# Mutating a minibinder against a Nocardioides GbsR/MarR family regulator

The target was a GbsR/MarR family transcriptional regulator from Nocardioides.

Target sequence: MISEDRLHAAVERVGMTLESVGMSRMSARVFAYVLAEDSDRYTARELAEGLRASPAAISGAVRALVDARLLIRERAPGGGRGDIFRVVDDDVWATILSARIPLIEHLQKAVGEAVEMLDDGSPGRRRLEQTRDFFEFSQQDMAGMPARWAAYQRNRPR

Starting binder: SAGSIDGVLYELIKALLNIFKDLVKKGKLPKSFVKKLLSFKYMKAFANLFPGISEDAFKKEVN

All structures and binding outcomes here were computed predictions, and none was measured in an experiment.

1. The first mutant combined L12G, L16F and P51N. In the starting binder, L12 lay against target F134 and F135, L16 against target V111 and F135, and P51 against target S24. The short version for this trio: likely much worse binding. The mutant could not be placed reliably on the target. Glycine may have loosened the first helix, or phenylalanine may have crowded the interface, but the three effects could not be separated.

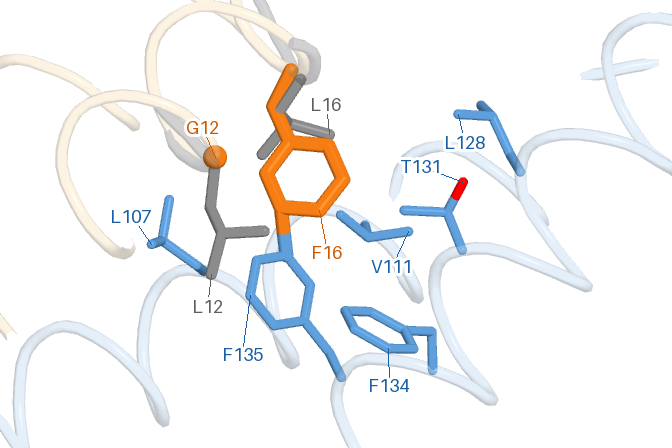
L16F and L12G near target V111, F134 and F135, with old side chains in gray, new ones in orange and target residues in blue. Here and below, any dashes link polar atoms that lie close in one sampled model; a bond that most other predictions lack is treated as absent in the text.

2. L37N replaced a leucine in the binder's second helix that only grazed target H106, L107 and A110. Owing to L37N, the predicted complex weakened. No dependable binding position emerged, so the cause was uncertain, though asparagine is both more polar than leucine and a poorer helix former.

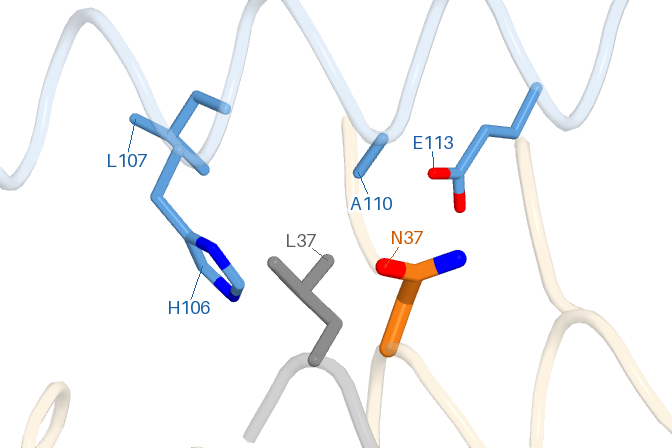
L37N laid onto the parent's pose, near target H106, L107 and A110.

3. D6E and F40N came together. Binder D6 had a salt bridge with target R100, and F40, in a loop, rested on target H106. Relative to the parent, the pair seemed to favor complex formation in the prediction, and this mutant became the new parent. The longer E6 kept the bridge and also lay against R100. N40 still touched H106, while binder L37 gained a backbone hydrogen bond to that histidine. Either mutation could have supplied the benefit.

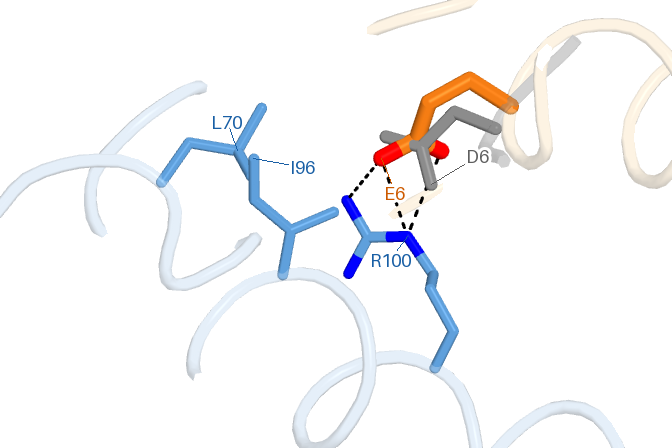
D6E beside target L70, I96 and R100.

4. L16T shortened a first-helix side chain that contacted target L107, V111 and F135. With L16T, the binder was predicted to grip the target about the same, and the parent was kept. Threonine only brushed target V111, T131 and F135, but binder I19, F20 and L23 picked up target L128, which may have compensated.

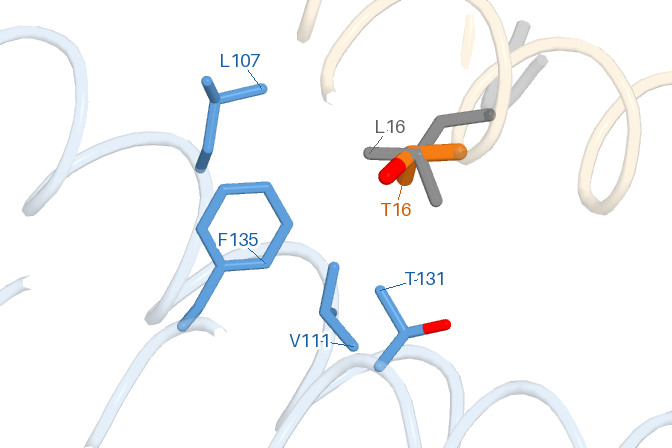
L16T among target L107, V111, T131 and F135.

5. L12R put a long, charged side chain where leucine had touched target F135. The mutation strengthened predicted binding and was carried forward. Arginine lay along target F134 and hydrogen-bonded to target S138. It probably suited this spot because its hydrocarbon stem could cover an aromatic ring while its tip reached a polar partner.

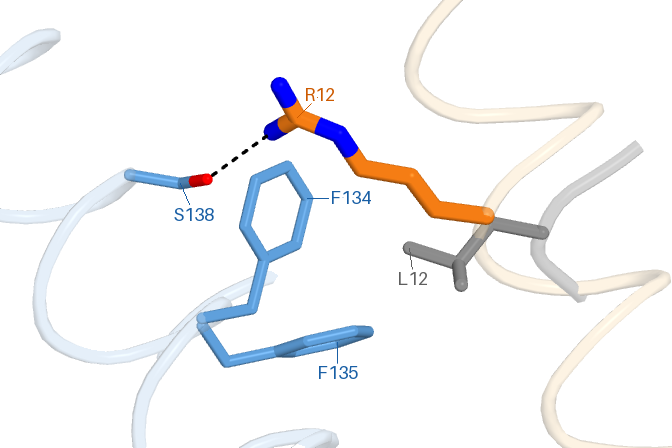
L12R with target F134, F135 and S138.

6. This mutant carried F33V, L37N and Y42Q. Binder F33 had covered target A110, E113, A114 and M117. L37 touched target H106 and A110, and Y42 sat on target P102 and L103. The short version for these three: likely far worse binding, with no trustworthy placement on the target. Shrinking three side chains at once may have removed too much nonpolar surface.

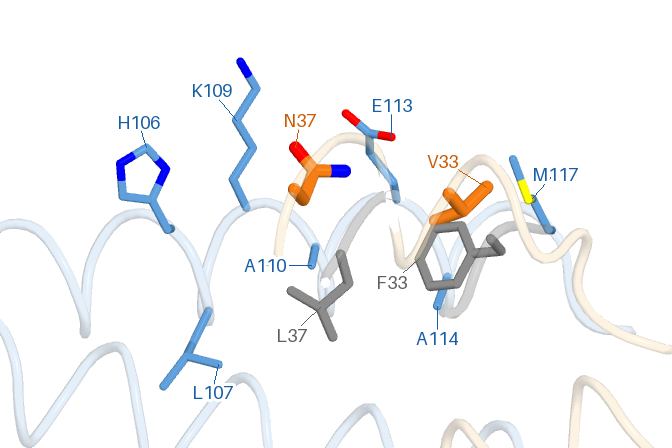
F33V and L37N near target H106, A110, E113, A114 and M117.

7. L37N was tried alone on the current parent, where the leucine contacted target H106 and A110 and its backbone hydrogen-bonded to H106. Owing to the mutation, the modelled complex weakened. Asparagine kept those contacts and added a hydrogen bond to target E113, but the binder shifted and its E6 lost the salt bridge to target R100. The leucine may have helped hold the binder's helices in position.

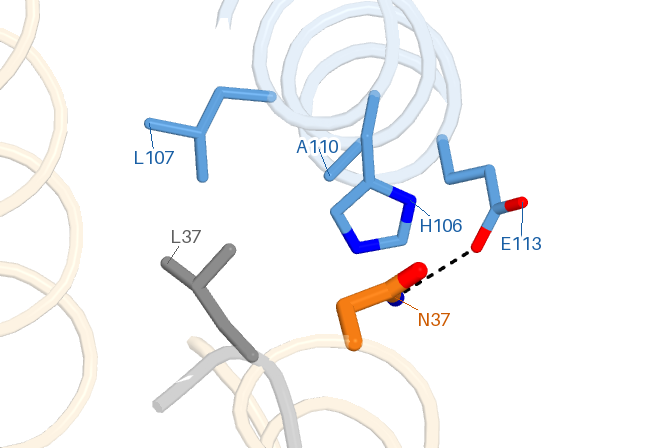
L37N near target H106, L107, A110 and E113.

8. A15P changed a first-helix alanine that had no lasting contact with the target. Relative to the parent, it was predicted to disfavor complex formation. The proline made no steady contact either, while elsewhere binder F46 lost target R100 and binder L49 lost target L70. Proline lacks the backbone NH that a helix needs, so it probably distorted this one.

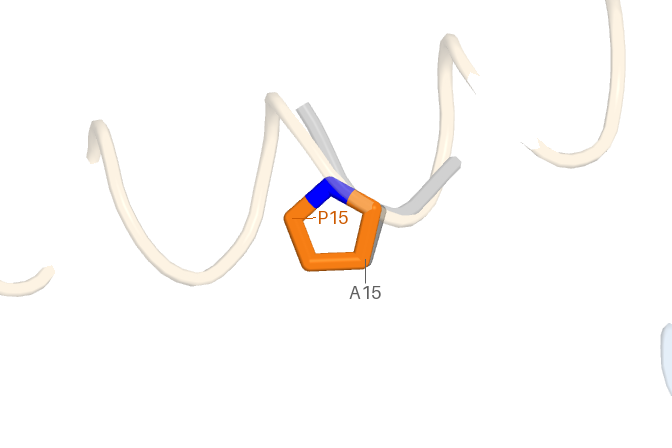
A15P, with no target residue close enough to be drawn.

9. E6Q, F46Y and F50M were made together. Binder E6 touched target I96 and bridged to R100, F46 lay on target R100 and L103, and F50 covered target V21, G22 and M23. With these mutations, the binder was expected to grip the target worse. Neutral Q6 lost the salt bridge, Y46 kept the same partners, and M50 no longer reached target V21. The missing charge was a plausible cause, though it was not isolated.

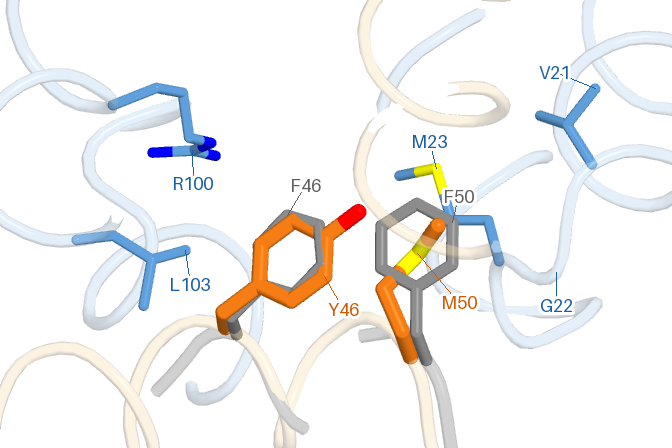
F50M and F46Y with target V21, G22, M23, R100 and L103.

10. L37N was paired with Y42Q, altering the leucine at target H106 and A110 and the tyrosine on target P102 and L103. The pair greatly weakened predicted binding. N37 again hydrogen-bonded to target E113, while Q42 left its old partners for target H106. The drop exceeded that of L37N alone, suggesting that the tyrosine mattered once the leucine was gone.

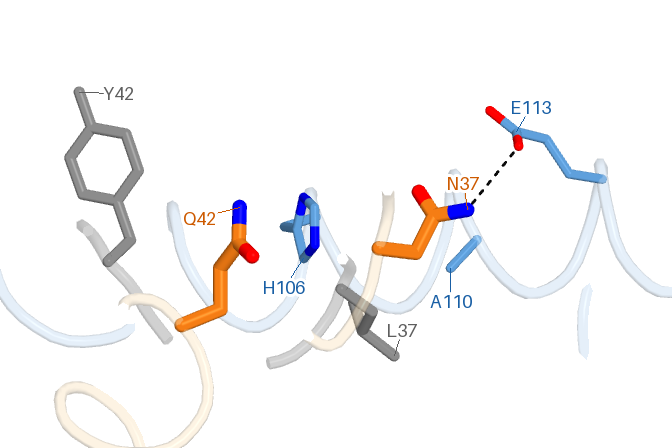
L37N and Y42Q near target H106, A110 and E113, with the old binder laid onto the new pose.

11. This mutant combined F20Y, F33V and K59Y. Binder F20 touched target A114 and L128, F33 spanned target A110, E113, A114 and M117, and K59 had no regular target partner. The short version for this set: likely better binding, and it became the parent. Y20 kept the same partners, V33 retained only M117, and Y59 stayed out of the interface. The first helix gained contacts with target I96, R127 and T131, so the binder may have seated better, but no single mutation could be credited.

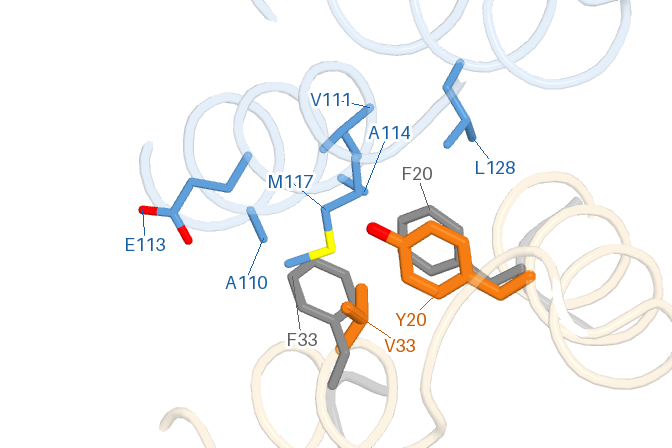
F20Y and F33V near target A114, M117 and L128.

12. L37N and Y42Q were applied to the new parent. Here L37 held target H106 through its backbone, and Y42 touched target R69, P102 and L103, with a hydrogen bond to R69. Owing to the pair, the computed complex weakened sharply. N37 kept the backbone bond and touched target A110, but Q42 lost R69 and only skimmed target A99, P102 and L103. Losing both large side chains probably loosened this part of the interface.

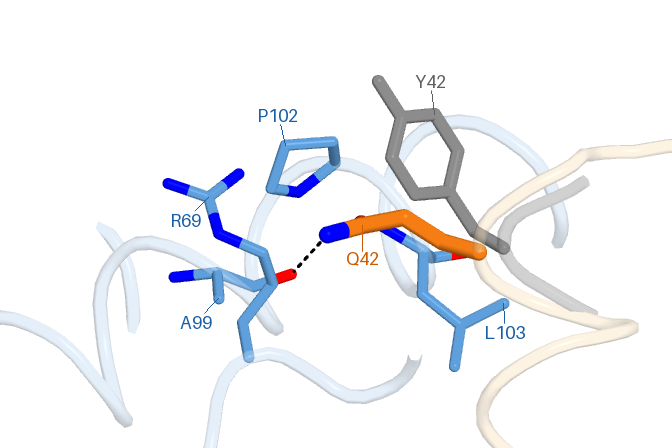
Y42Q near target R69, A99, P102 and L103.

13. A2P was combined with Y42Q. Binder A2 lightly touched target W93 and I96, and Y42 met target R69, P102 and L103. Relative to the parent, which was retained, the pair seemed to leave predicted complex formation unaffected. P2 settled against W93, and Q42 kept P102 and L103 but not R69. Proline was probably tolerated because a helix's first turn does not need its backbone NH.

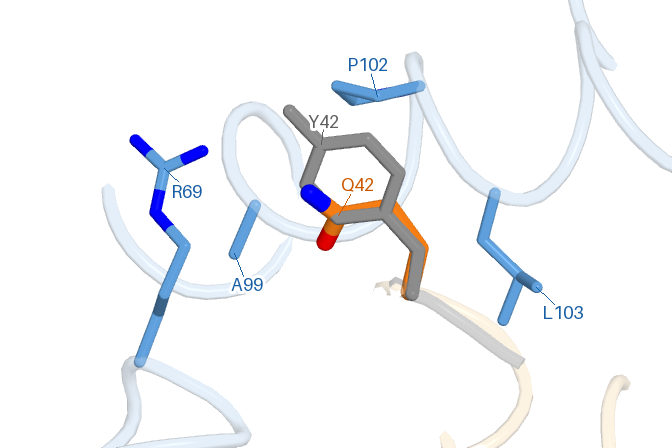
Y42Q with target R69, A99, P102 and L103.

14. P51T replaced a loop proline that rested on target S24. With P51T, the binder was modelled to grip the target worse. Threonine traded that contact for a backbone hydrogen bond with target G22. The rigid proline may have held the loop in a shape worth more than the added bond.

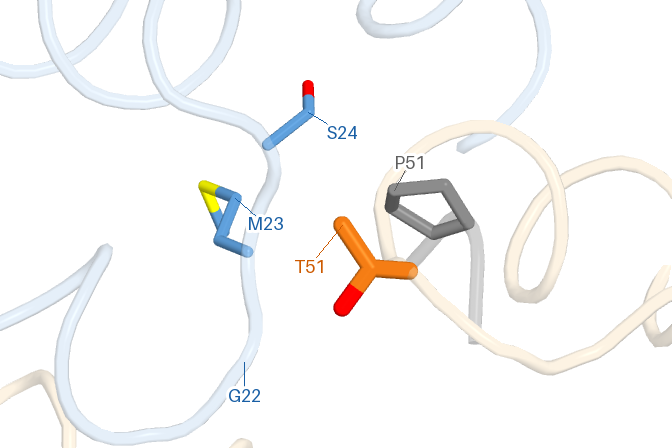
P51T beside target G22, M23 and S24.

15. Y42Q alone removed the tyrosine that hydrogen-bonded to target R69 and lay on P102 and L103. It left predicted binding essentially unchanged, and the parent stayed. Glutamine still touched P102 and L103, so the R69 bond appeared dispensable. This pointed to L37N, alone or in concert with Y42Q, as the source of the loss in mutant 12.

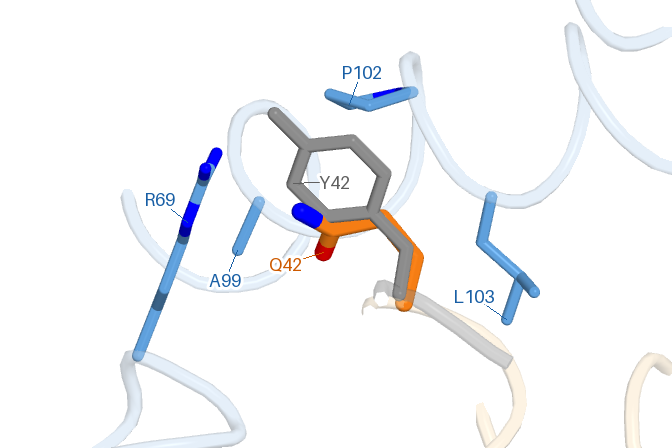
Y42Q among target R69, A99, P102 and L103.

16. A2P, L37N and Y42Q were combined, changing the residues near target W93 and I96, at H106, and on R69, P102 and L103, respectively. The short version for the combination: likely far worse binding. No reliable complex emerged. Only L37N distinguished this from mutant 13, again implicating the loss of leucine.

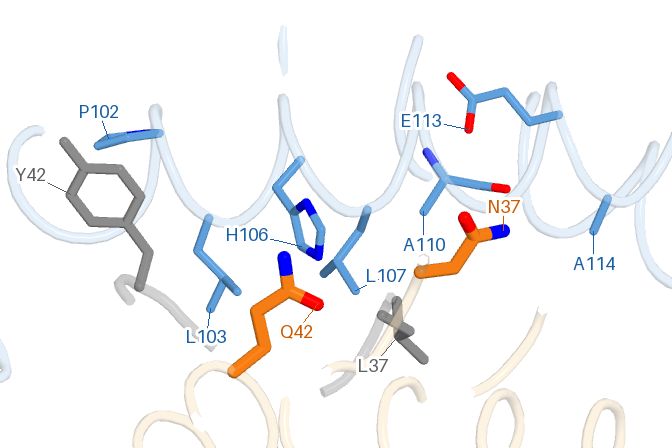
L37N and Y42Q laid onto the parent's pose, near target P102, L103, H106 and A110.

The best design was mutant 11, carrying D6E, L12R, F20Y, F33V, F40N and K59Y. Its interface was modelled with confidence, and it was predicted to bind far better than the starting binder.

Final binder: SAGSIEGVLYERIKALLNIYKDLVKKGKLPKSVVKKLLSNKYMKAFANLFPGISEDAFYKEVN

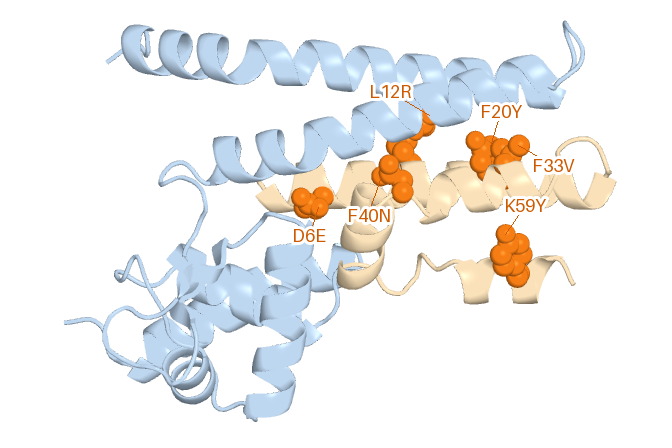
The final complex, with the target in pale blue, the binder in pale orange and side chains that differ from the start as orange spheres.

For this target, the predictions favored a largely nonpolar face with a few polar anchors. Binder L9, I13, L16, Y20 and L23 followed the target's helices from L103 to T131, although position 16 tolerated threonine. Binder F46, L49 and F50 covered target R100 and L103, the patch around A64 to A68, and G22 and M23. Arginine at binder position 12 was favored over leucine beside target F134 and F135. Glutamate at 6, bridging to target R100, and asparagine at 40, meeting target H106, were favored as a pair.

The predictions also favored keeping binder L37 and P51. Position 33 accepted valine alongside F20Y and K59Y, and position 42 accepted glutamine while L37 remained. The things to avoid were asparagine at 37, threonine at 51, proline in the middle of the first helix and, less certainly, losing the negative charge at 6. A new hydrogen bond did not make up for replacing either L37 or P51.